Shaping a minibinder against a YbaB/EbfC protein

The surface this binder covers is mostly helical, with leucine, methionine and alanine patches interspersed with arginines. It belongs to the target, a YbaB/EbfC DNA-binding family protein from Actinoplanes. The 72-residue minibinder meets it mainly through its own helices 1, 2 and 4. All structures and outcomes here are computed predictions, and none is a laboratory measurement.

Target sequence: MRENVTKLPRIRVDDVVAALGPDLRPGADQVGVDDAGLVRVRVTAGGGVSAVEIAGRFAGVDALAAAILGAYRQALLKRMAARLVGGAGPDPAPPRDDAPGLTDERWLDWVRDALDRADRQLTAMGRARPAAEEITGPDRFVRVRVAGGVVTDVFIDAPRAAERSPDAVAADARSALDQAAHT

Starting binder, the first lead: GVEEMLRIILFLMENNDDGDLPTLIEMIKENVKELPEEMSEEEILEEFGGDLSPRNYEIFKRVVEIVFEESQ

Backbone model:
Amino acid sequence: MRENVTKLPRIRVDDVVAALGPDLRPGADQVGVDDAGLVRVRVTAGGGVSAVEIAGRFAGVDALAAAILGAYRQALLKRMAARLVGGAGPDPAPPRDDAPGLTDERWLDWVRDALDRADRQLTAMGRARPAAEEITGPDRFVRVRVAGGVVTDVFIDAPRAAERSPDAVAADARSALDQAAHT
Amino acid sequence: GVEEMLRIILFLMENNDDGDLPTLIEMIKENVKELPEEMSEEEILEEFGGDLSPRNYEIFKRVVEIVFEESQ
């Protein structure tokens, strides 16, 4: 007898490595790539952005901006996975396993506190628009929106970008994303 | 695809510290938007939420609710 295979095989660290690639080394830079394979973003172990590379053409600046954001998010995902693979935190957040030792009343209080924190995070993400900060690259090609400590959007100024090489746009994106990571 | 990526993101939410939570919530939101349009909120929670702690299940549920409200 087997219950549904998709339910029984819980995701394990090996599954994360299979999905994200074998190069999830702790302490190493991680490279994210957009869906088309045309943009690469390198994130350091500390979370900063050390490189952006644009290796292809896009239909417009909105597609390019989305690809930069997608590559950046993939790099962040790999960084999180690399920390987990490195043994820094395969254990659950402390002390989730200890929560079952609480009384029913203490359990409910614990759940309520977690929901309050989640509500603040979700509010910051967009339900009630929190104060958003925009960080502009030094050459003003790229703007990055940060809300609740997270990069939520990348924007590229089409008039300015139209007169510049992709490498100039990439350098500006790198700087804006790196500033966002350190704010 | 999207379904596999969403499972990995939820796994990381269970297993990483809360410092990553805002980033993970944004990633969940984006992947839920790309799920098949015919999946209801209830189906999404059943398909992806079964392994989540009570806290993270409620976070995931709230993200799914927000995505469906924004699609209205």
């Amino acid at each position: 007898m087997r219950e549904n295979v998709t339910k029984l095989p819980r995701i394990r660290v090996d599954d994360v490595v299979a999905a994200l690639g074998p190069d999830l080394r702790p302490g190493a830079d991680q490279v994210g790539v957009d869906d088309a394979g045309l943009v690469r973003v390198r994130v350091t172990a500390g979370g900063g952005v050390s490189a952006v590379e644009i290796a292809g053409r896009f239909a417009g600046v909105d597609a390019l901006a989305a690809a930069i954001l997608g590559a950046y998010r993939q790099a962040l995902l790999k960084r999180m996975a690399a920390r987990l693979v490195g043994g820094a935190g395969p254990d659950p957040a402390p002390p989730r396993d200890d929560a079952p030792g609480l009384t029913d009343e203490r359990w409910l209080d614990w759940v309520r506190d977690a929901l309050d924190r989640a509500d603040r995070q979700l509010t910051a993400m967009g339900r009630a628009r929190p104060a958003a900060e925009e960080i502009t690259g030094p050459d003003r090609f790229v703007r990055v929106r940060v809300a609740g400590g997270v990069v939520t959007d990348v924007f590229i100024d089409a008039p300015r970008a139209a007169e510049r090489s992709p490498d100039a746009v990439a350098a500006d994106a790198r700087s804006a994303l790196d500033q966002a990571a350190h704010t | 695809g999207v379904e596999e990526m969403l499972r990995i993101i939820l796994f990381l939410m269970e297993n990483n510290d809360d410092g990553d939570l805002p980033t993970l919530i944004e990633m969940i939101k984006e992947n839920v938007k790309e799920l098949p349009e015919e999946m209801s909120e209830e189906e999404i929670l059943e398909e992806f939420g079964g392994d989540l702690s009570p806290r993270n299940y409620e976070i995931f549920k709230r993200v799914v609710e927000i995505v469906f409200e924004e699609s209205q």

What do I8V and E14F do in binder helix 1? I8 rests against target A19, while E14 only grazes target P92.

Result: Computed binding goes down. The shorter valine meets target V16 and L20 instead, and the phenylalanine only brushes target R96 and D97, so it probably adds a greasy ring with little to bury it.

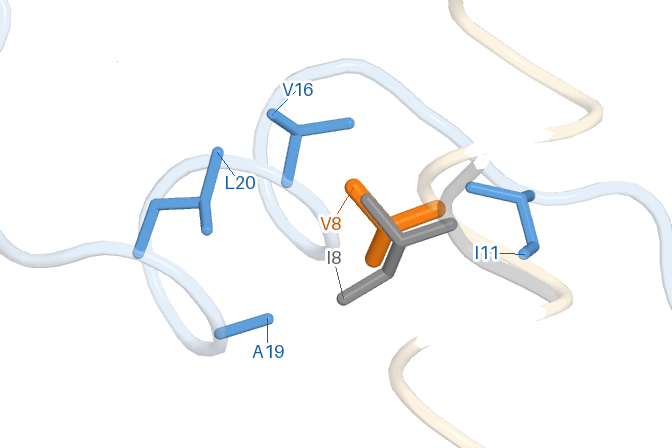
I8V near target I11, V16, A19 and L20, with the old side chain gray, the new one orange and target residues blue. Only one of the repeated predictions is pictured each time, with dashes for its possible hydrogen bonds; some don't hold up in repeat predictions, and the text doesn't count them.

How does a variant with M13G and E26N fare? Binder M13 has no steady partner; E26, in helix 2, forms a salt bridge with target R73 and touches M125 and V150.

Result: It ranks far lower, and the binder can no longer be placed reliably. Glycine may destabilize helix 1, and asparagine may be too short to replace the glutamate's contacts.

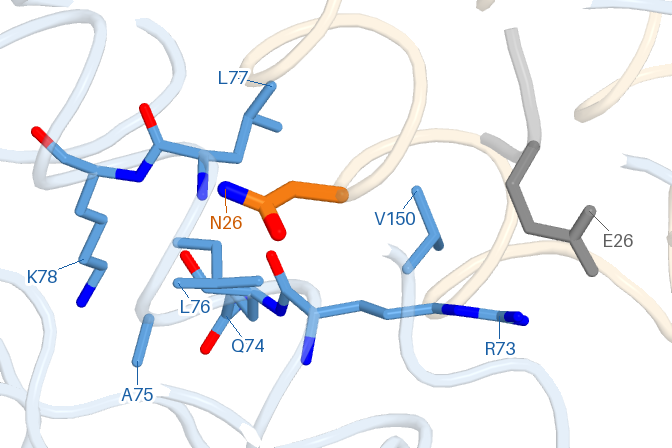
E26N, laid onto the earlier design's pose, near target R73, L77 and V150.

What about two aromatic rings in binder helix 2, T23F and M27Y? The threonine touches target M80, and the methionine lies against target R73 and L77.

Result: Predicted binding is much weaker. The phenylalanine reaches target R73, L76, L77, M80 and V150, and the tyrosine keeps the methionine's partners, but binder V63 leaves target L122. The local contacts do not explain the drop; the bulk may disturb how helix 4 sits.

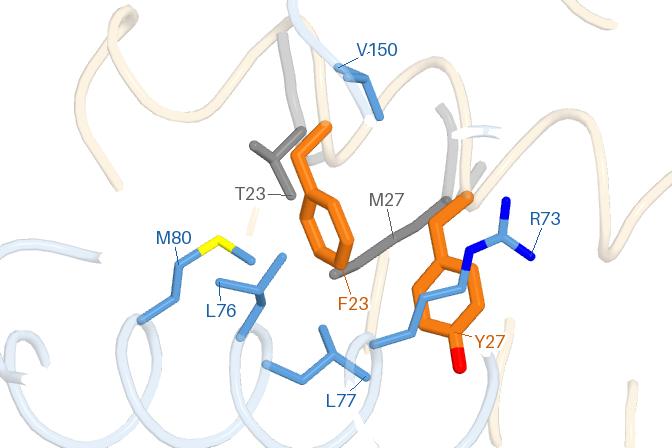
T23F and M27Y beside target R73, L76, L77, M80 and V150.

What follows from F11K, L12I, E14Q and L24I? Binder F11, in helix 1, nestles among target I11, R12, V16 and L84. L12 touches target L77 and A81, E14 skims target P92, and L24 meets target M80.

Result: Computed binding falls sharply. Both isoleucines keep the leucines' partners and the glutamine stays peripheral, but the lysine retains only target R12. Replacing a ring with a charge in a largely nonpolar patch is the likeliest cost.

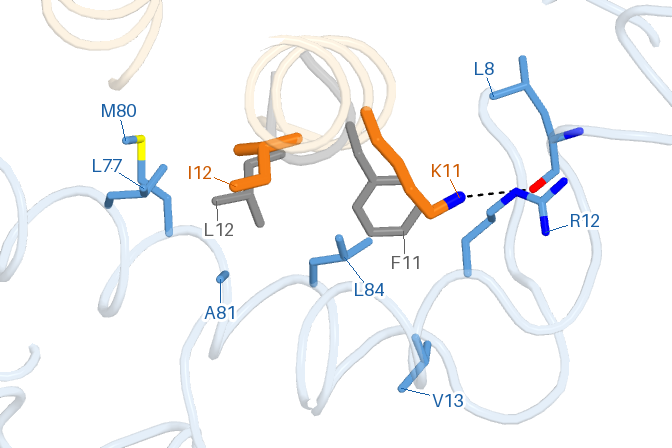
F11K and L12I with target R12, L77, M80, A81 and L84.

How do L12V, P22Y, E58R and I66R compare with the current lead? Binder L12 contacts target L77 and A81, and P22 contacts target Q121. In helix 4, E58 meets target L115, and I66 meets target L122 and R127.

Result: The variant ranks lower, and its pose shifts. The valine adds target M80 and L84 and the tyrosine moves to V150, but neither arginine finds a steady partner. Binder E26 also loses its salt bridge. The rearrangement may be responsible, though no single mutation can be blamed.

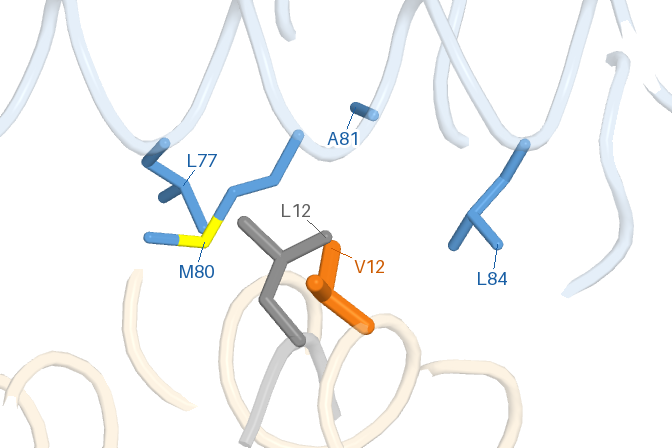
L12V among target L77, M80, A81 and L84.

What happens with M5K, F11L, P54L and R62Y? Binder M5 grazes target L20 and L77, F11 occupies its nonpolar patch, and P54 rests on target W107. R62 pairs with target D119 and touches L122.

Result: This variant is predicted to bind far more weakly. The lysine gains a salt bridge to target D35, but the one to D119 disappears. Binder L11 keeps only target I11, L54 just brushes target V111, and Y62 retains target L122. Thinner packing probably contributes.

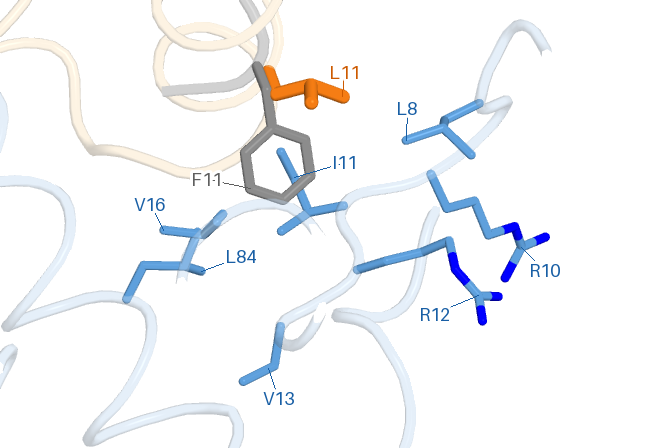
F11L near target I11, R12, V16 and L84.

And F11V with E14R? The old ring spans target I11, R12, V16 and L84, whereas the glutamate hardly reaches target P92.

Result: The pair ranks far lower. Valine touches only target I11, and the arginine lies near target R10, a like charge. Lysine, leucine and valine at binder position 11 all shed contacts, suggesting that the broad ring matters, although none is tested alone.

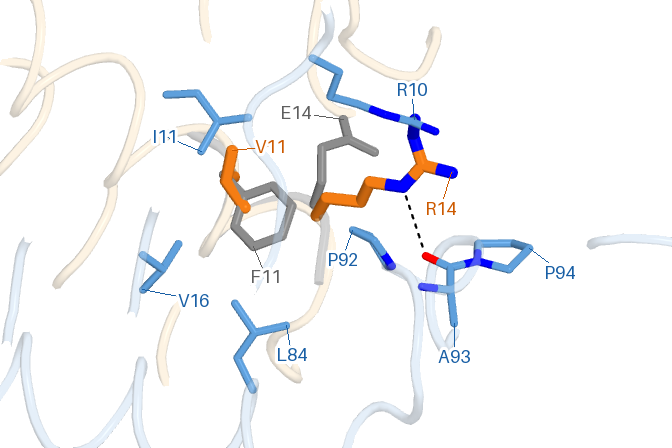
F11V and E14R with target R10, I11, V16, L84 and P92.

What comes of E4F and N16S? Binder E4, in helix 1, lightly touches target A19, and N16, in the following loop, skims target M80 and L84.

Result: Computed binding goes up, and this variant becomes the current lead. The phenylalanine settles against target A19, binder I8 gains target I11, and the serine only grazes target M80. The ring plausibly extends the helix's nonpolar face, though serine could also help the loop.

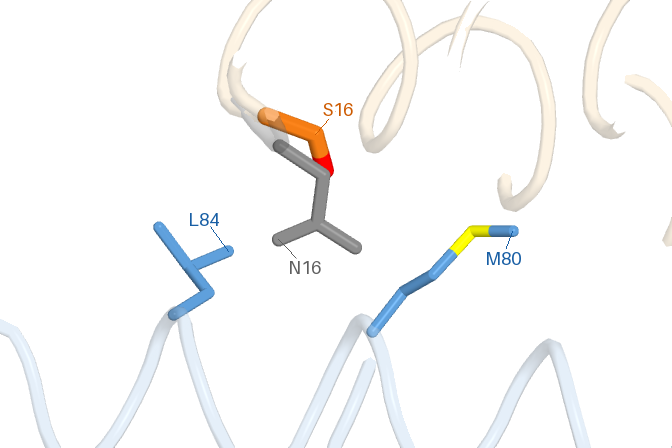
N16S beside target M80 and L84.

Where do E26Y and I66R take the design? In the current lead, E26 pairs with target R73 and touches V150 and T152, while I66 leans on target L122.

Result: The variant ranks higher, and both mutations are carried forward. The tyrosine hydrogen-bonds to target R73 and lies against M125, V150 and T152, while the arginine keeps target L122. The salt bridge thus appears dispensable when a long side chain supplies both packing and a polar tip, though neither mutation is isolated.

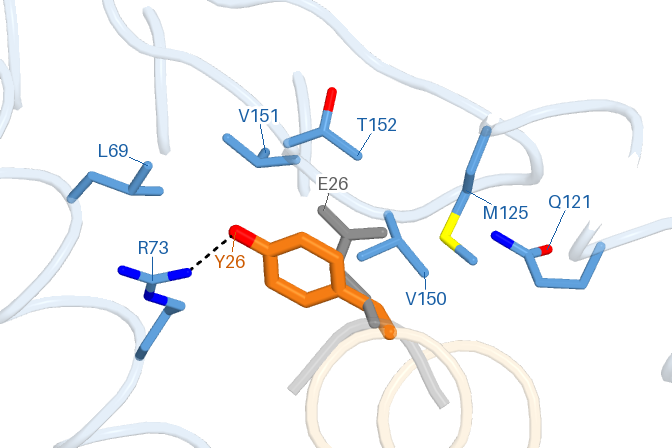
E26Y among target R73, M125, V150 and T152.

What is the effect of D51N and I59D? Binder D51, in a loop, touches target R10, and I59, in helix 4, sits against target A118.

Result: Predicted binding drops steeply. The asparagine hydrogen-bonds to the backbone of target L8, and the aspartate forms a salt bridge with target R117 while staying against A118. Partly burying a charge where isoleucine sat may cost more than these bonds repay.

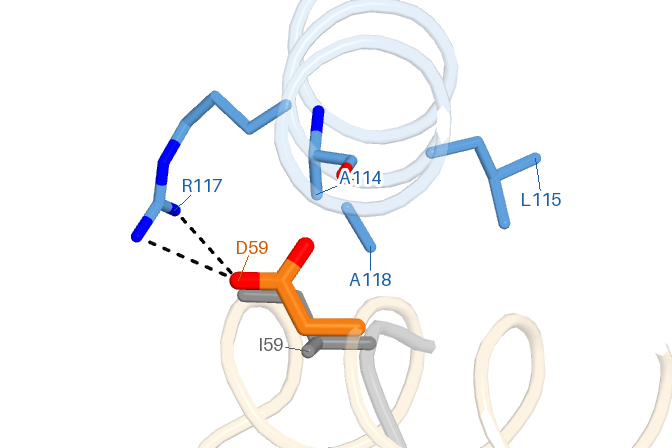
I59D near target A114, L115, R117 and A118.

How does the binder respond to I9L, D17R, I25N and V64I? I9 grazes target L77, and loop residue D17 pairs with target R83. I25, in helix 2, contacts target A118, Q121 and L122, while V64 has no steady partner.

Result: It is predicted to bind more tightly, and all four mutations join the current lead. The asparagine hydrogen-bonds to target Q121, and binder P22 gains a backbone hydrogen bond with that glutamine. The arginine skims target G89, P90 and D91, while the other two change little. The new polar bonds may outweigh the lost packing and salt bridge.

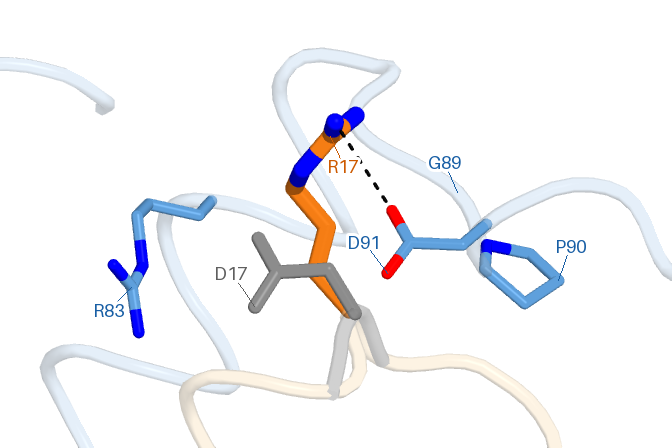
D17R with target R83, G89, P90 and D91.

What if the mutations are N15Q and E70N? Binder N15, at the end of helix 1, rests on target L84, and E70 just reaches target G126.

Result: The variant ranks far lower. The pose shifts, the glutamine meets target M80 instead, and binder T23 loses that methionine; N70 has no steady contact. The longer side chain at position 15 may unsettle its neighbors.

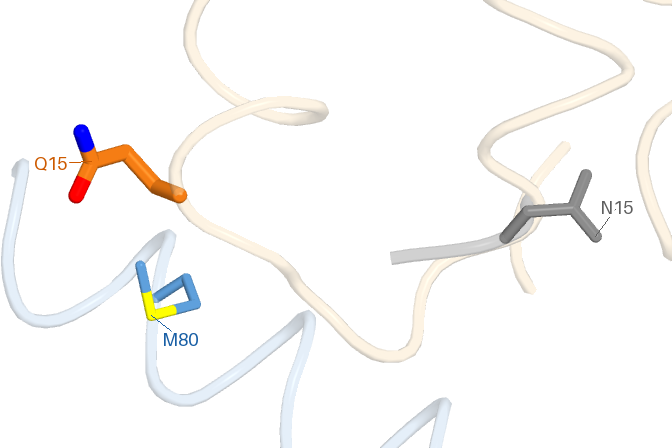
N15Q beside target M80, with the old binder laid onto the new pose.

What do R17K and E30N bring? Binder R17 brushes the target loop from G89 to D91, and E30, in helix 2, grazes target R73.

Result: Computed binding goes far down, and no dependable pose emerges. Such faint original contacts do not explain so large a change.

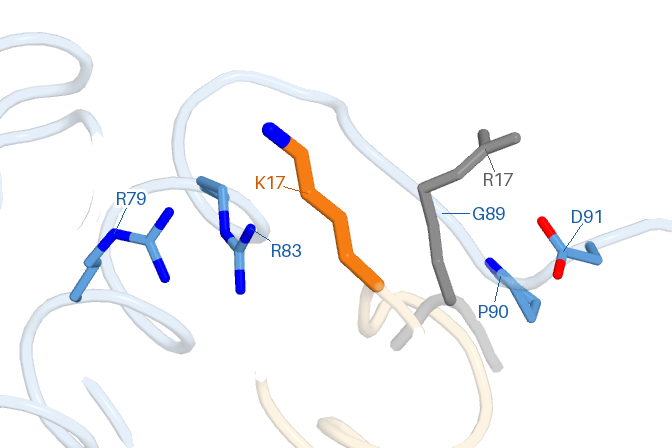
R17K, laid onto the earlier design's pose, near target R83, G89, P90 and D91.

How about E14S with D20N? Binder E14 skims target P90, while D20, in helix 2, touches target M80 and forms a salt bridge with R83.

Result: Much weaker binding is predicted, with the binder's placement uncertain. Asparagine resembles aspartate in shape but lacks its charge, so losing the pairing with target R83 is a plausible, unisolated cause.

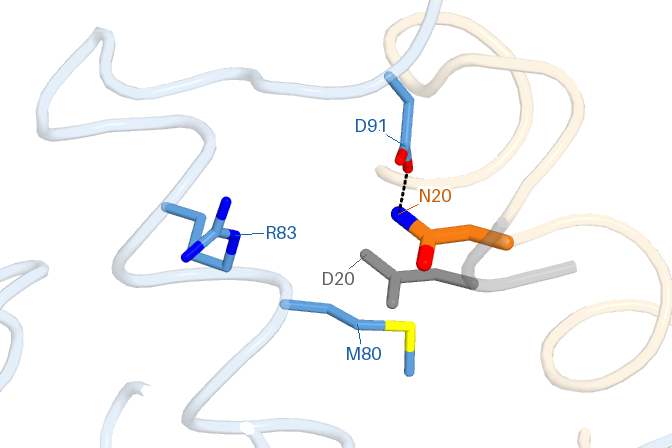
D20N near target M80, R83 and D91.

What do N15F and R66D change? Binder N15 lies against target L84. R66 touches target L122 and hydrogen-bonds to its backbone and to T123.

Result: The variant ranks far below the current lead. The phenylalanine keeps target L84 and adds P94, while the aspartate touches target L122 without the hydrogen bonds. Binder D18 also loses target D91. Both the shorter reach at position 66 and the added bulk at 15 may contribute.

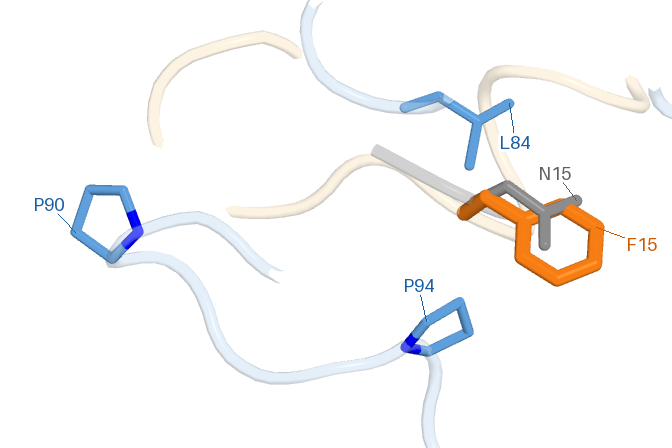
N15F with target L84, P90 and P94.

The best design overall carries E4F, I9L, N16S, D17R, I25N, E26Y, V64I and I66R. It ranks far above the start, and its interface is predicted with confidence.

Final sequence: GVEFMLRILLFLMENSRDGDLPTLNYMIKENVKELPEEMSEEEILEEFGGDLSPRNYEIFKRVIERVFEESQ

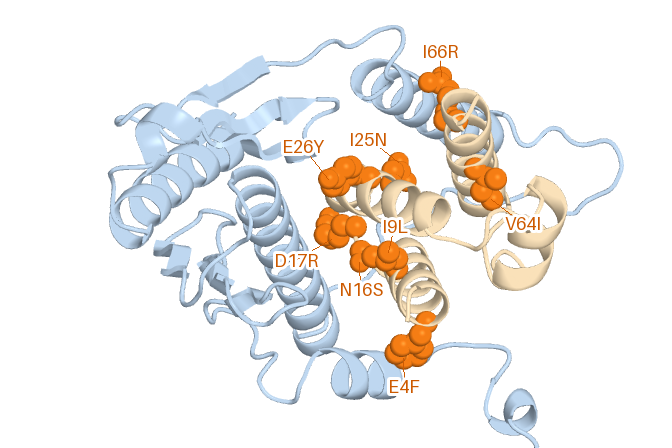
The final complex, with the target pale blue, the binder pale orange and side chains that differ from the start as orange spheres.

The predictions favor a nonpolar face on binder helix 1, with F4, I8 and especially F11 covering the target patch around I11 and V16, and L12 against target L77. In helix 2, they favor acidic D20 opposite target R83, an amide at position 25 for target Q121, and tyrosine at 26 spanning target R73 and V150. In helix 4, they favor nonpolar I59 against target A118, with arginines at 62 and 66 reaching target D119 and T123.

Because every variant combines mutations, these preferences remain inferences. With that caution, the predictions argue against losing the ring at binder position 11, enlarging 15, placing rings at both 23 and 27, neutralizing 20, or putting an acid at 59 or 66.